Interviewer: We have a nanobody and its target, a bacterial hydrogenase formation chaperone of the HypC/HybG/HupF family.

The target sequence: MCLSIPGKLIEITSDIDPLFRTGKVSFEGVNKEVNLTMVPEAKIGDYVLVHVGTAIGTIDEDEAQKTFQLLKEMGELEDEDFKNWAARSDEKG

The starting nanobody: QLQLVESGGGLVQAGGSMRLSCAASRNVKPYIMGWHRQAPGKQRELVAKISLDRTKYADSVKGRFTISRDNTKNTVYLQMNSLKVEDTAVYYCAALNGIDDKVYWGQGTQVTVSS

A model of the two together, with the target as the first chain:
């Protein structure tokens, strides 16, 4: 079963055709090319749900983080217990 | 934005107990929350984390420390019992933004355990 995975849109890589858009979406720091045609409203910095290489909707940060936690608890994402959090970039609130 | 402010640190005798609080500017239930510590000359290490209803602890504190949260107060706690001198450190509250591979950090609170 394929799940929708939350990621952060960090770059729009092709926007030549208004009906065809692609971008880079970050999943735990790993960037993947994603089809954005279903989310014409998505901007860099937004969170998107991705299903089979296609962003199917935008979601806010809280819902994205809740989904992320749920997927880890269900075993659908790797649980990175005690991974060094200090090596990650700071979020400034 | 998410802001975190720790409190509750101070001086305590070995064998004693102390409870740290981490006040958040908004609901933290969506995030994986953790307490880290940094002793002088050492790297910051994760000592406890809480994700939804699951908790995990570093071996060095297991059975002595308890992480919990009160979502109605947007507060995460670290109950520290049977404190040892080696627990002396600055303790930091953190929220994991795992999607971006980034962390919201608090400013830290000093815990000093005297023998």
């Amino acid at each position: 079963m394929c799940l929708s995975i939350p990621g952060k849109l960090i770059e729009i890589t092709s926007d030549i055709d208004p009906l065809f858009r692609t971008g880079k979406v970050s999943f735990e720091g790993v960037n993947k090319e994603v089809n954005l045609t279903m989310v014409p409203e998505a901007k860099i910095g937004d969170y998107v749900l991705v299903h089979v290489g296609t962003a199917i909707g935008t979601i806010d940060e809280d819902e994205a983080q809740k989904t992320f936690q749920l997927l880890k608890e269900m075993g659908e994402l790797e649980d990175e217990d005690f991974k060094n959090w200090a090596a990650r970039s700071d979020e400034k609130g | 934005q998410l802001q975190l402010v720790e409190s509750g640190g101070g001086l305590v005798q070995a064998g004693g107990s102390m409870r740290l609080s981490c006040a958040a500017s908004r609901n933290v239930k969506p995030y994986i929350m953790g307490w880290h510590r940094q002793a002088p000359g050492k790297q910051r290490e994760l000592v406890a984390k809480i994700s939804l209803d699951r908790t995990k602890y570093a071996d060095s504190v297991k059975g002595r420390f308890t992480i919990s949260r009160d979502n109605t107060k947007n507060t995460v706690y670290l109950q520290m019992n049977s404190l040892k001198v080696e627990d002396t450190a600055v303790y930091y509250c953190a929220a994991l933004n795992g999607i971006d591979d980034k962390v919201y950090w608090g400013q830290g609170t000093q815990v000093t355990v005297s023998s």

How does it sit?

Designer: Every structure and outcome here is computed, and nothing is measured. Numbering runs sequentially along each chain, with no antibody scheme.

CDR1 and CDR2 lie along a target helix, where the binder's R26 pairs with target E61 and D62, and its L52 meets target Q69 and E73. In CDR3, I99 nestles among target Y47, A64 and F68. The binder's I32, H36, L46, A94, L96, V103 and W105 gather around target W85, which sits in a loop.

Interviewer: Taking swaps in the binder, is D53E in CDR2 likely to strengthen binding?

Designer: Yes, likely, and this design becomes the baseline. Aspartate only grazes target E73, whereas glutamate rests against it and gains a backbone hydrogen bond. The charge is unchanged, so the extra reach may be what helps.

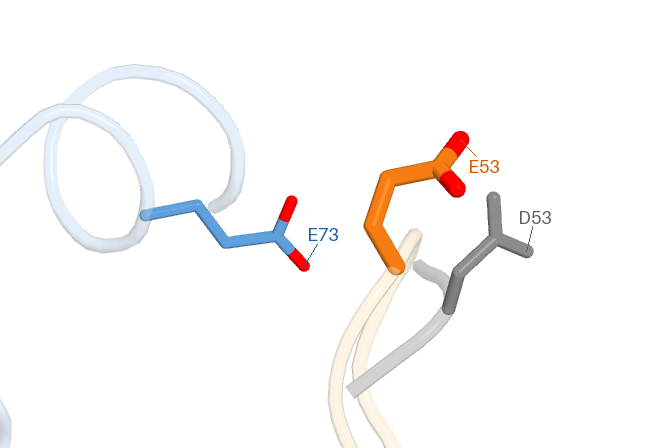
D53E beside target E73, with the old side chain gray, the new one orange and target residues blue. In every panel, a dashed line is a polar contact in that particular model; the text goes by what most predictions agree on, which may be fewer bonds.

Interviewer: Would L52N, next door, strengthen the grip?

Designer: No, the predicted grip is far weaker. Leucine lies against target Q69 and L70, with backbone hydrogen bonds to Q69 and E73. With asparagine, no reliable pose emerges. This helix face probably needs a nonpolar partner.

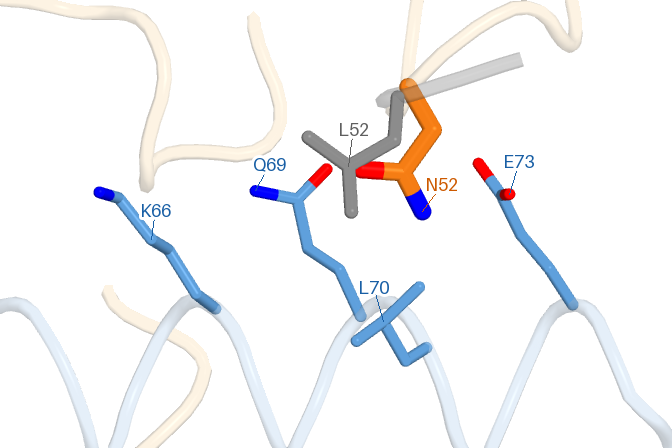
L52N laid onto the earlier design's pose, with target K66, Q69, L70 and E73.

Interviewer: Would G98E in CDR3 compromise the hold?

Designer: Unlikely; the hold would probably tighten greatly. Glycine hardly engages the target. Glutamate lies against target F68 and K72, forms a salt bridge with K72, and makes a backbone-to-backbone hydrogen bond with target E28. These gains seem to outweigh the like charges of nearby target E28 and D79, and some hydrogen bonds lost elsewhere. The baseline now carries D53E and G98E.

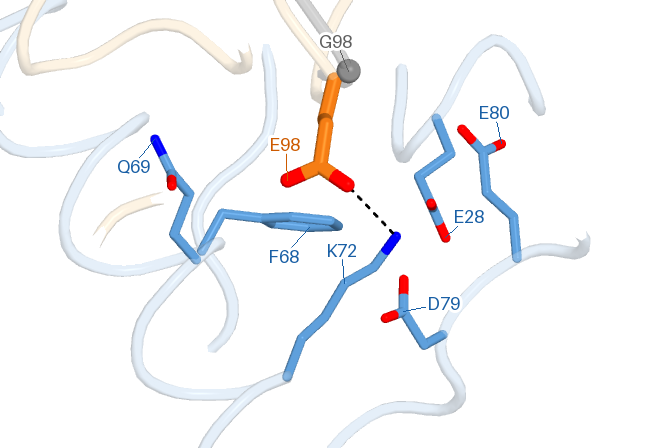
G98E with target E28, F68, K72 and D79.

Interviewer: Is K49D in CDR2 favourable or unfavourable for binding?

Designer: Strongly unfavourable, by prediction. In the baseline, lysine leans on target F82 and W85; the aspartate design finds no convincing placement. Target D79 and E80 are close, so a short acid probably adds repulsion while giving up packing.

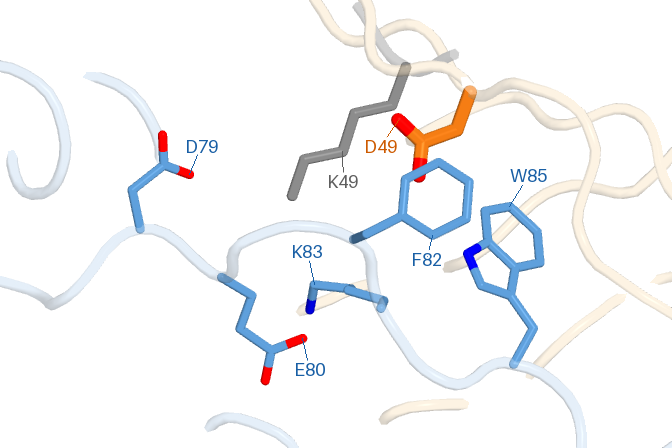
K49D with target D79, E80, F82 and W85.

Interviewer: Should K29E in CDR1 go into affinity maturation?

Designer: It's optional; predicted binding seems unaffected. Lysine just brushes target Q69. Glutamate makes a backbone hydrogen bond there and touches target K66, but contacts elsewhere come and go, perhaps cancelling any benefit. The baseline keeps lysine.

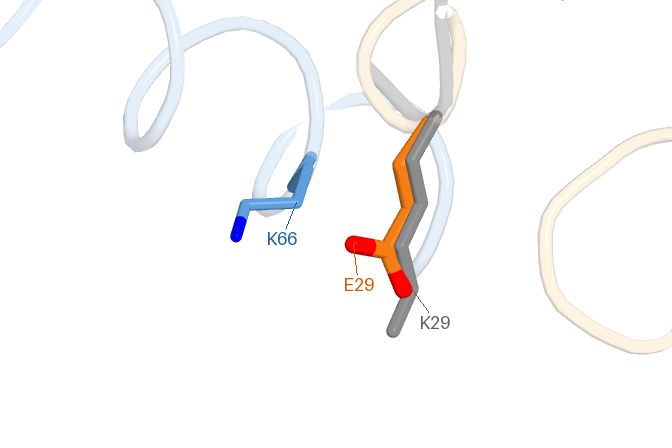
K29E beside target K66.

Interviewer: Is R26Q, also in CDR1, likely to strengthen binding?

Designer: No, it probably weakens it severely. Arginine forms a salt bridge with target D62, and with glutamine the binder's placement becomes uncertain. A neutral amide apparently cannot replace a positive charge at this acidic end of the helix.

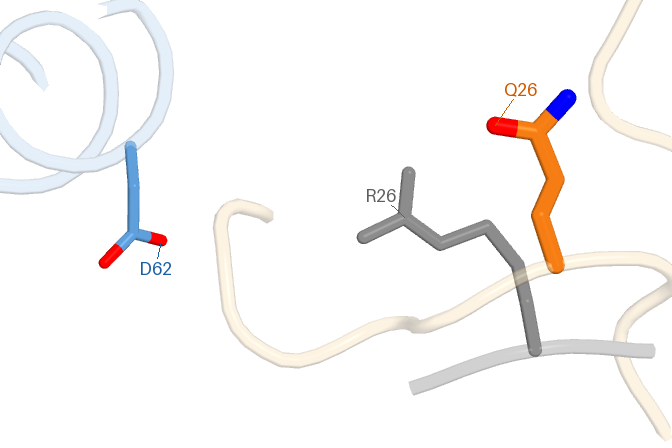
R26Q beside target D62.

Interviewer: Would D101E in CDR3 improve the grip?

Designer: No, modelled binding stays roughly where it was. Aspartate touches target E28, G29 and R88, forming a salt bridge with R88. Glutamate keeps only the E28 contact, which suggests that bridge is dispensable. The swap isn't carried forward.

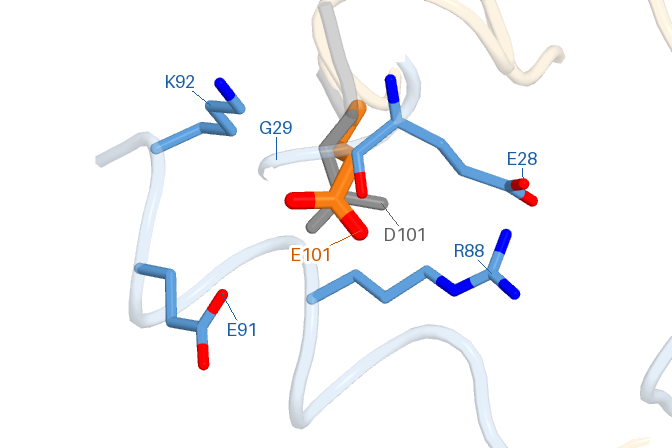
D101E with target E28, G29 and R88.

Interviewer: Would L96A in CDR3 compromise the hold?

Designer: Yes, likely, and badly. Leucine presses against target W85 and R88, and the alanine design has no dependable pose. A methyl group is presumably too small to cover the tryptophan ring.

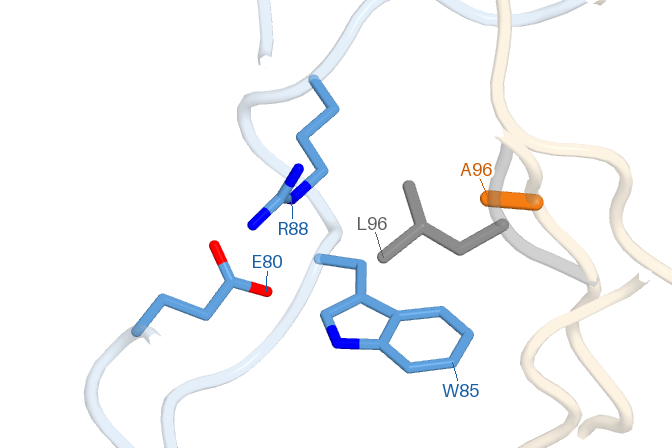
L96A laid onto the earlier design's pose, with target E80, W85 and R88.

Interviewer: Is the neighbouring A95Q favourable or unfavourable?

Designer: Very unfavourable in the prediction. Alanine scarcely reaches target W85, and glutamine makes no lasting target contact. Elsewhere, CDR1 gains polar contacts while the binder's P30, I32 and H36 lose some packing. The larger side chain may shift the binder's seating, but the contacts don't clearly explain so large a drop.

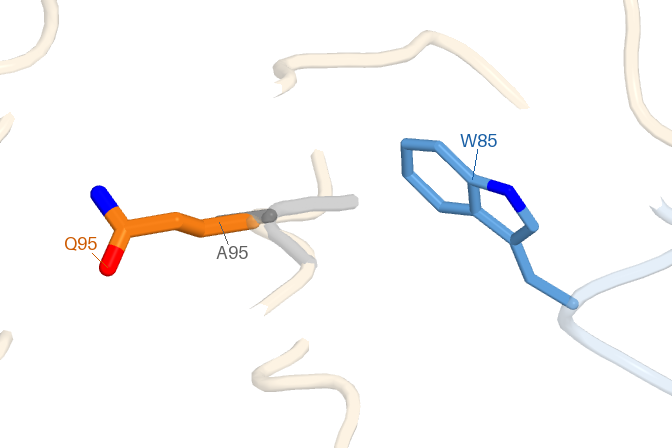
A95Q beside target W85.

Interviewer: Should Y57M in CDR2 go into affinity maturation?

Designer: Optional; binding is expected to stay about level. Tyrosine and methionine both only skim target F82, so there seems little to gain or lose. The baseline keeps tyrosine.

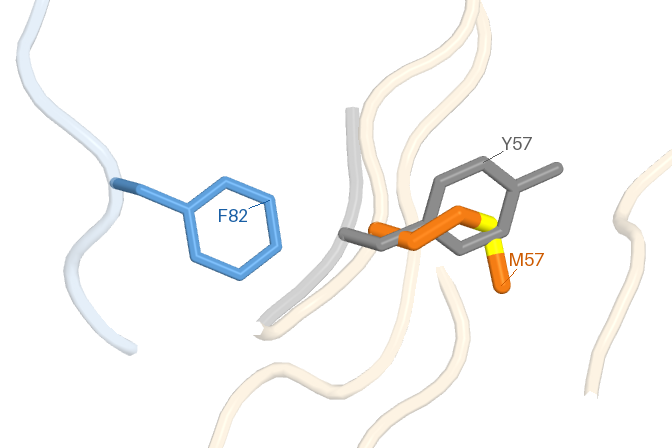
Y57M beside target F82.

Interviewer: Is N97D in CDR3 likely to strengthen binding?

Designer: No, it probably weakens it a great deal. Asparagine hydrogen-bonds to target Y47 and rests on target Q65. Aspartate has nearly the same shape, yet yields no trustworthy complex. Its side chain cannot donate a hydrogen bond, and it brings negative charge near target E61; either could be responsible.

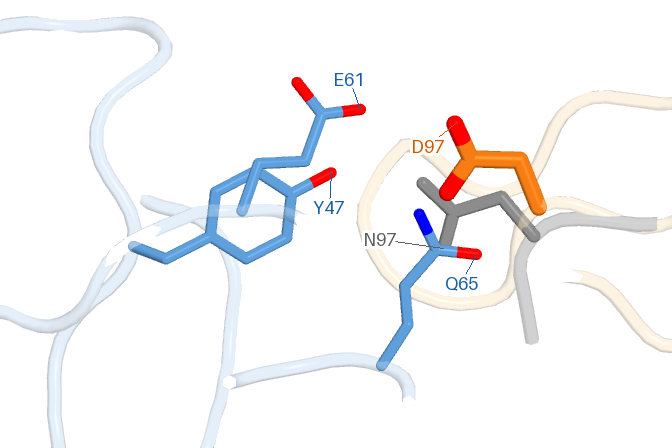
N97D laid onto the earlier design's pose, with target Y47, E61 and Q65.

Interviewer: Would K49Y strengthen the grip?

Designer: No, the computed grip is much weaker. An aromatic ring might seem suited to lysine's partners, target F82 and W85, but the design doesn't settle into a clear pose. The ring may be too bulky, or the acidic loop may need the positive charge.

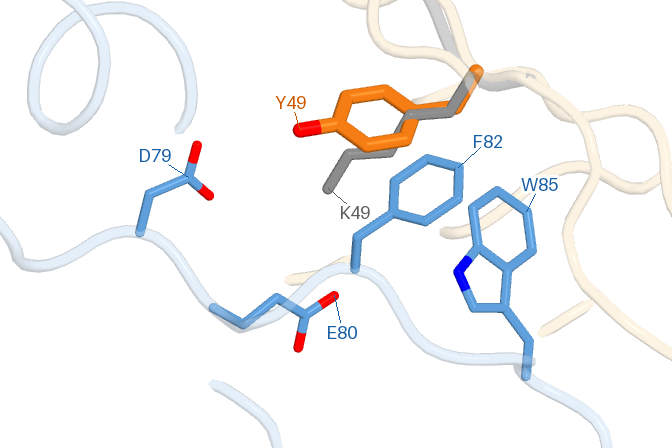
K49Y laid onto the earlier design's pose, with target D79, E80, F82 and W85.

Interviewer: Would E98S compromise the hold?

Designer: Yes, probably by a wide margin. Glutamate reaches target F68 and pairs with target K72, while serine leaves the pose unresolved. Serine could in principle keep the backbone bond to target E28, so glutamate's length and charge look like the important features.

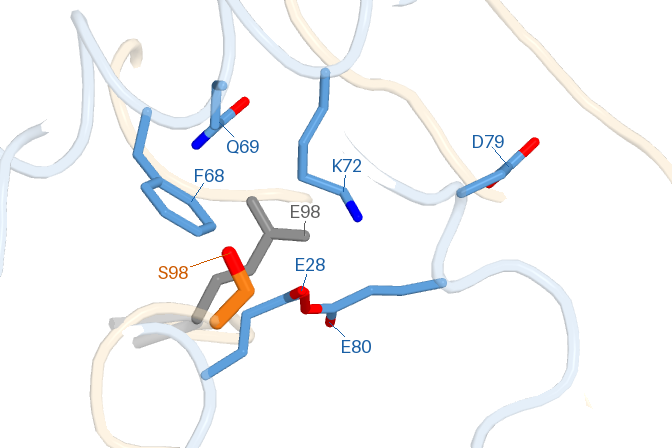
E98S with target E28, F68, K72 and D79.

Interviewer: Is Y57S favourable or unfavourable?

Designer: Neither; it looks neutral in the prediction, and the baseline stands. Serine has the same glancing contact with target F82 as tyrosine and methionine, suggesting that size matters little here.

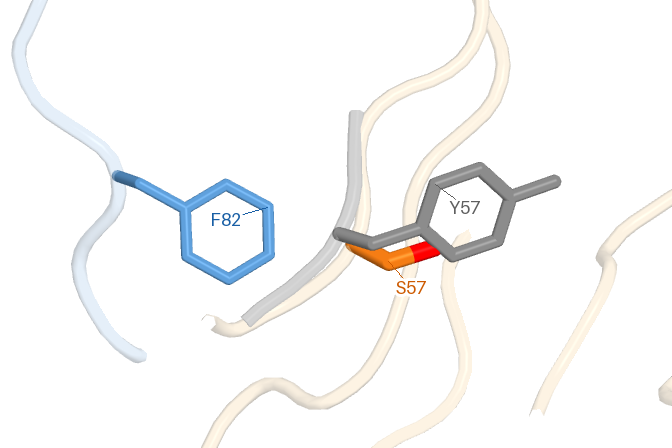
Y57S beside target F82.

Interviewer: Should V103R in CDR3 go into affinity maturation?

Designer: No; it is predicted to undermine binding sharply. Valine fits against target W85 and R88, and the arginine design cannot be placed with confidence. A long, positive side chain probably crowds the tryptophan and repels target R88.

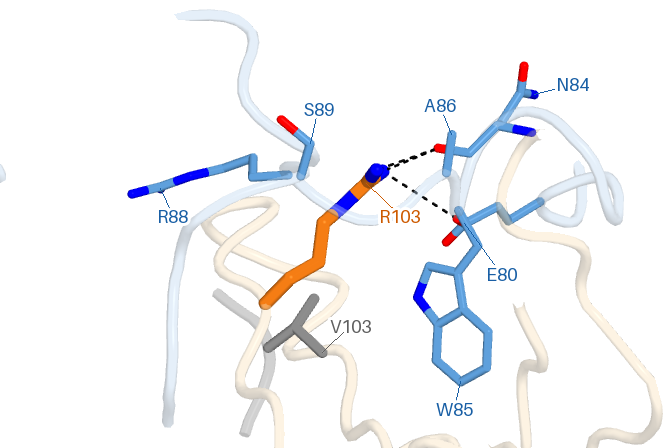
V103R with target W85, A86, R88 and S89.

Interviewer: Is Y31S in CDR1 likely to strengthen binding?

Designer: No, it probably makes it far weaker. Tyrosine lies against target Q65, and with serine no firm arrangement appears. The broad ring may cover the helix or support its own loop, though that contact alone hardly explains the size of the loss.

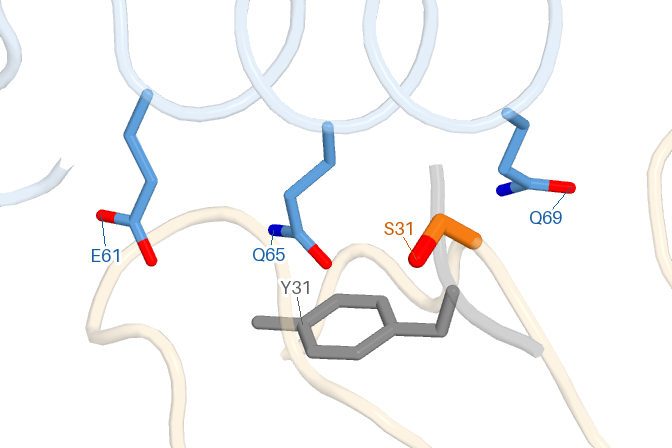
Y31S laid onto the earlier design's pose, with target E61, Q65 and Q69.

Interviewer: Would E53R tighten the grip?

Designer: No, predicted binding stays about the same, so glutamate remains. Arginine keeps the packing and backbone hydrogen bond with target E73 and adds a salt bridge to it. With opposite charges faring alike, length seems to count for more than charge.

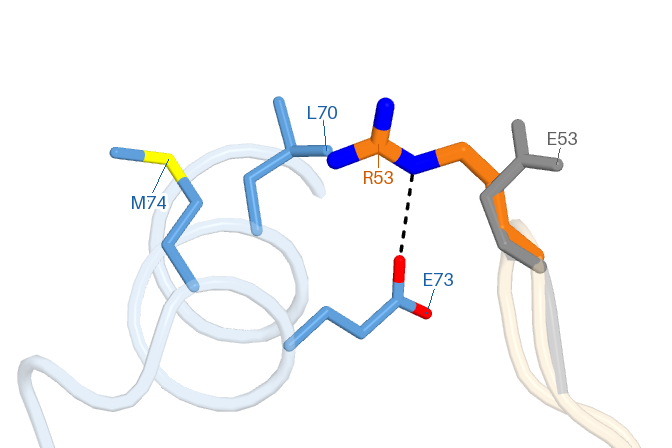
E53R with target L70, E73 and M74.

Interviewer: Would K49F compromise the hold?

Designer: Yes, likely to a large degree. Lysine's fit against target F82 and W85 gives way to an uncertain pose. Aspartate, tyrosine and phenylalanine all remove a flexible, positive side chain beside an acidic loop, which may be their shared problem.

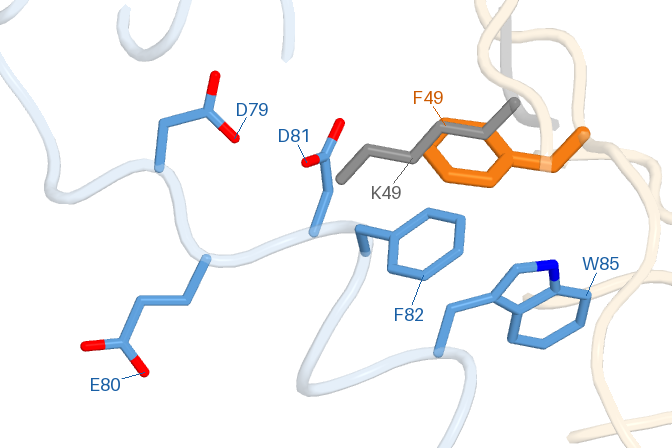
K49F with target D79, E80, D81, F82 and W85.

Interviewer: Which design comes out best overall?

Designer: The one carrying D53E and G98E. It is predicted to bind far better than the start, with moderate confidence in its interface.

Its sequence: QLQLVESGGGLVQAGGSMRLSCAASRNVKPYIMGWHRQAPGKQRELVAKISLERTKYADSVKGRFTISRDNTKNTVYLQMNSLKVEDTAVYYCAALNEIDDKVYWGQGTQVTVSS

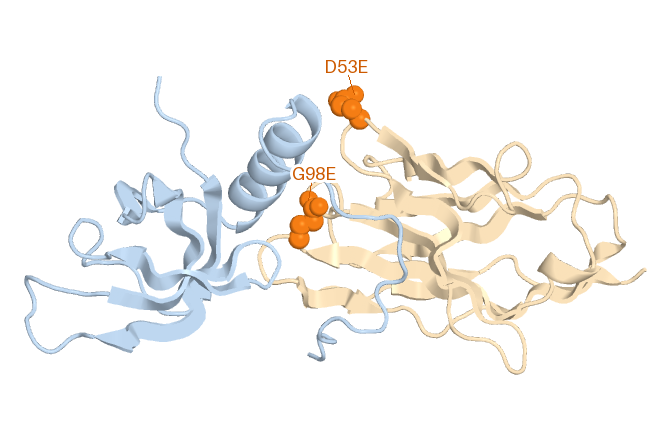
The whole final complex, with the target pale blue, the binder pale orange and the D53E and G98E side chains as orange spheres.

Interviewer: What does this target want from a binder?

Designer: Along the target helix, the predictions favor a binder with positive R26 for target D62, aromatic Y31 on target Q65, nonpolar L52 on target Q69 and L70, and long, acidic E98 reaching target F68 and K72. At binder position 53, they favor a side chain longer than aspartate, of either charge.

Around target W85, they favor the binder's hydrophobic L96 and V103, small A95 and flexible, positive K49. The binder's N97 is best left a neutral amide beside target Y47. Its I99 also makes broad contact, though no swap tests it, while its positions 29, 57 and 101 tolerate the swaps tried.

The predictions argue against shrinking binder positions 31, 96 or 98, making 52 polar, neutralising 26, putting acids at 49 or 97, placing rings at 49, or fitting long polar side chains into 95 or 103.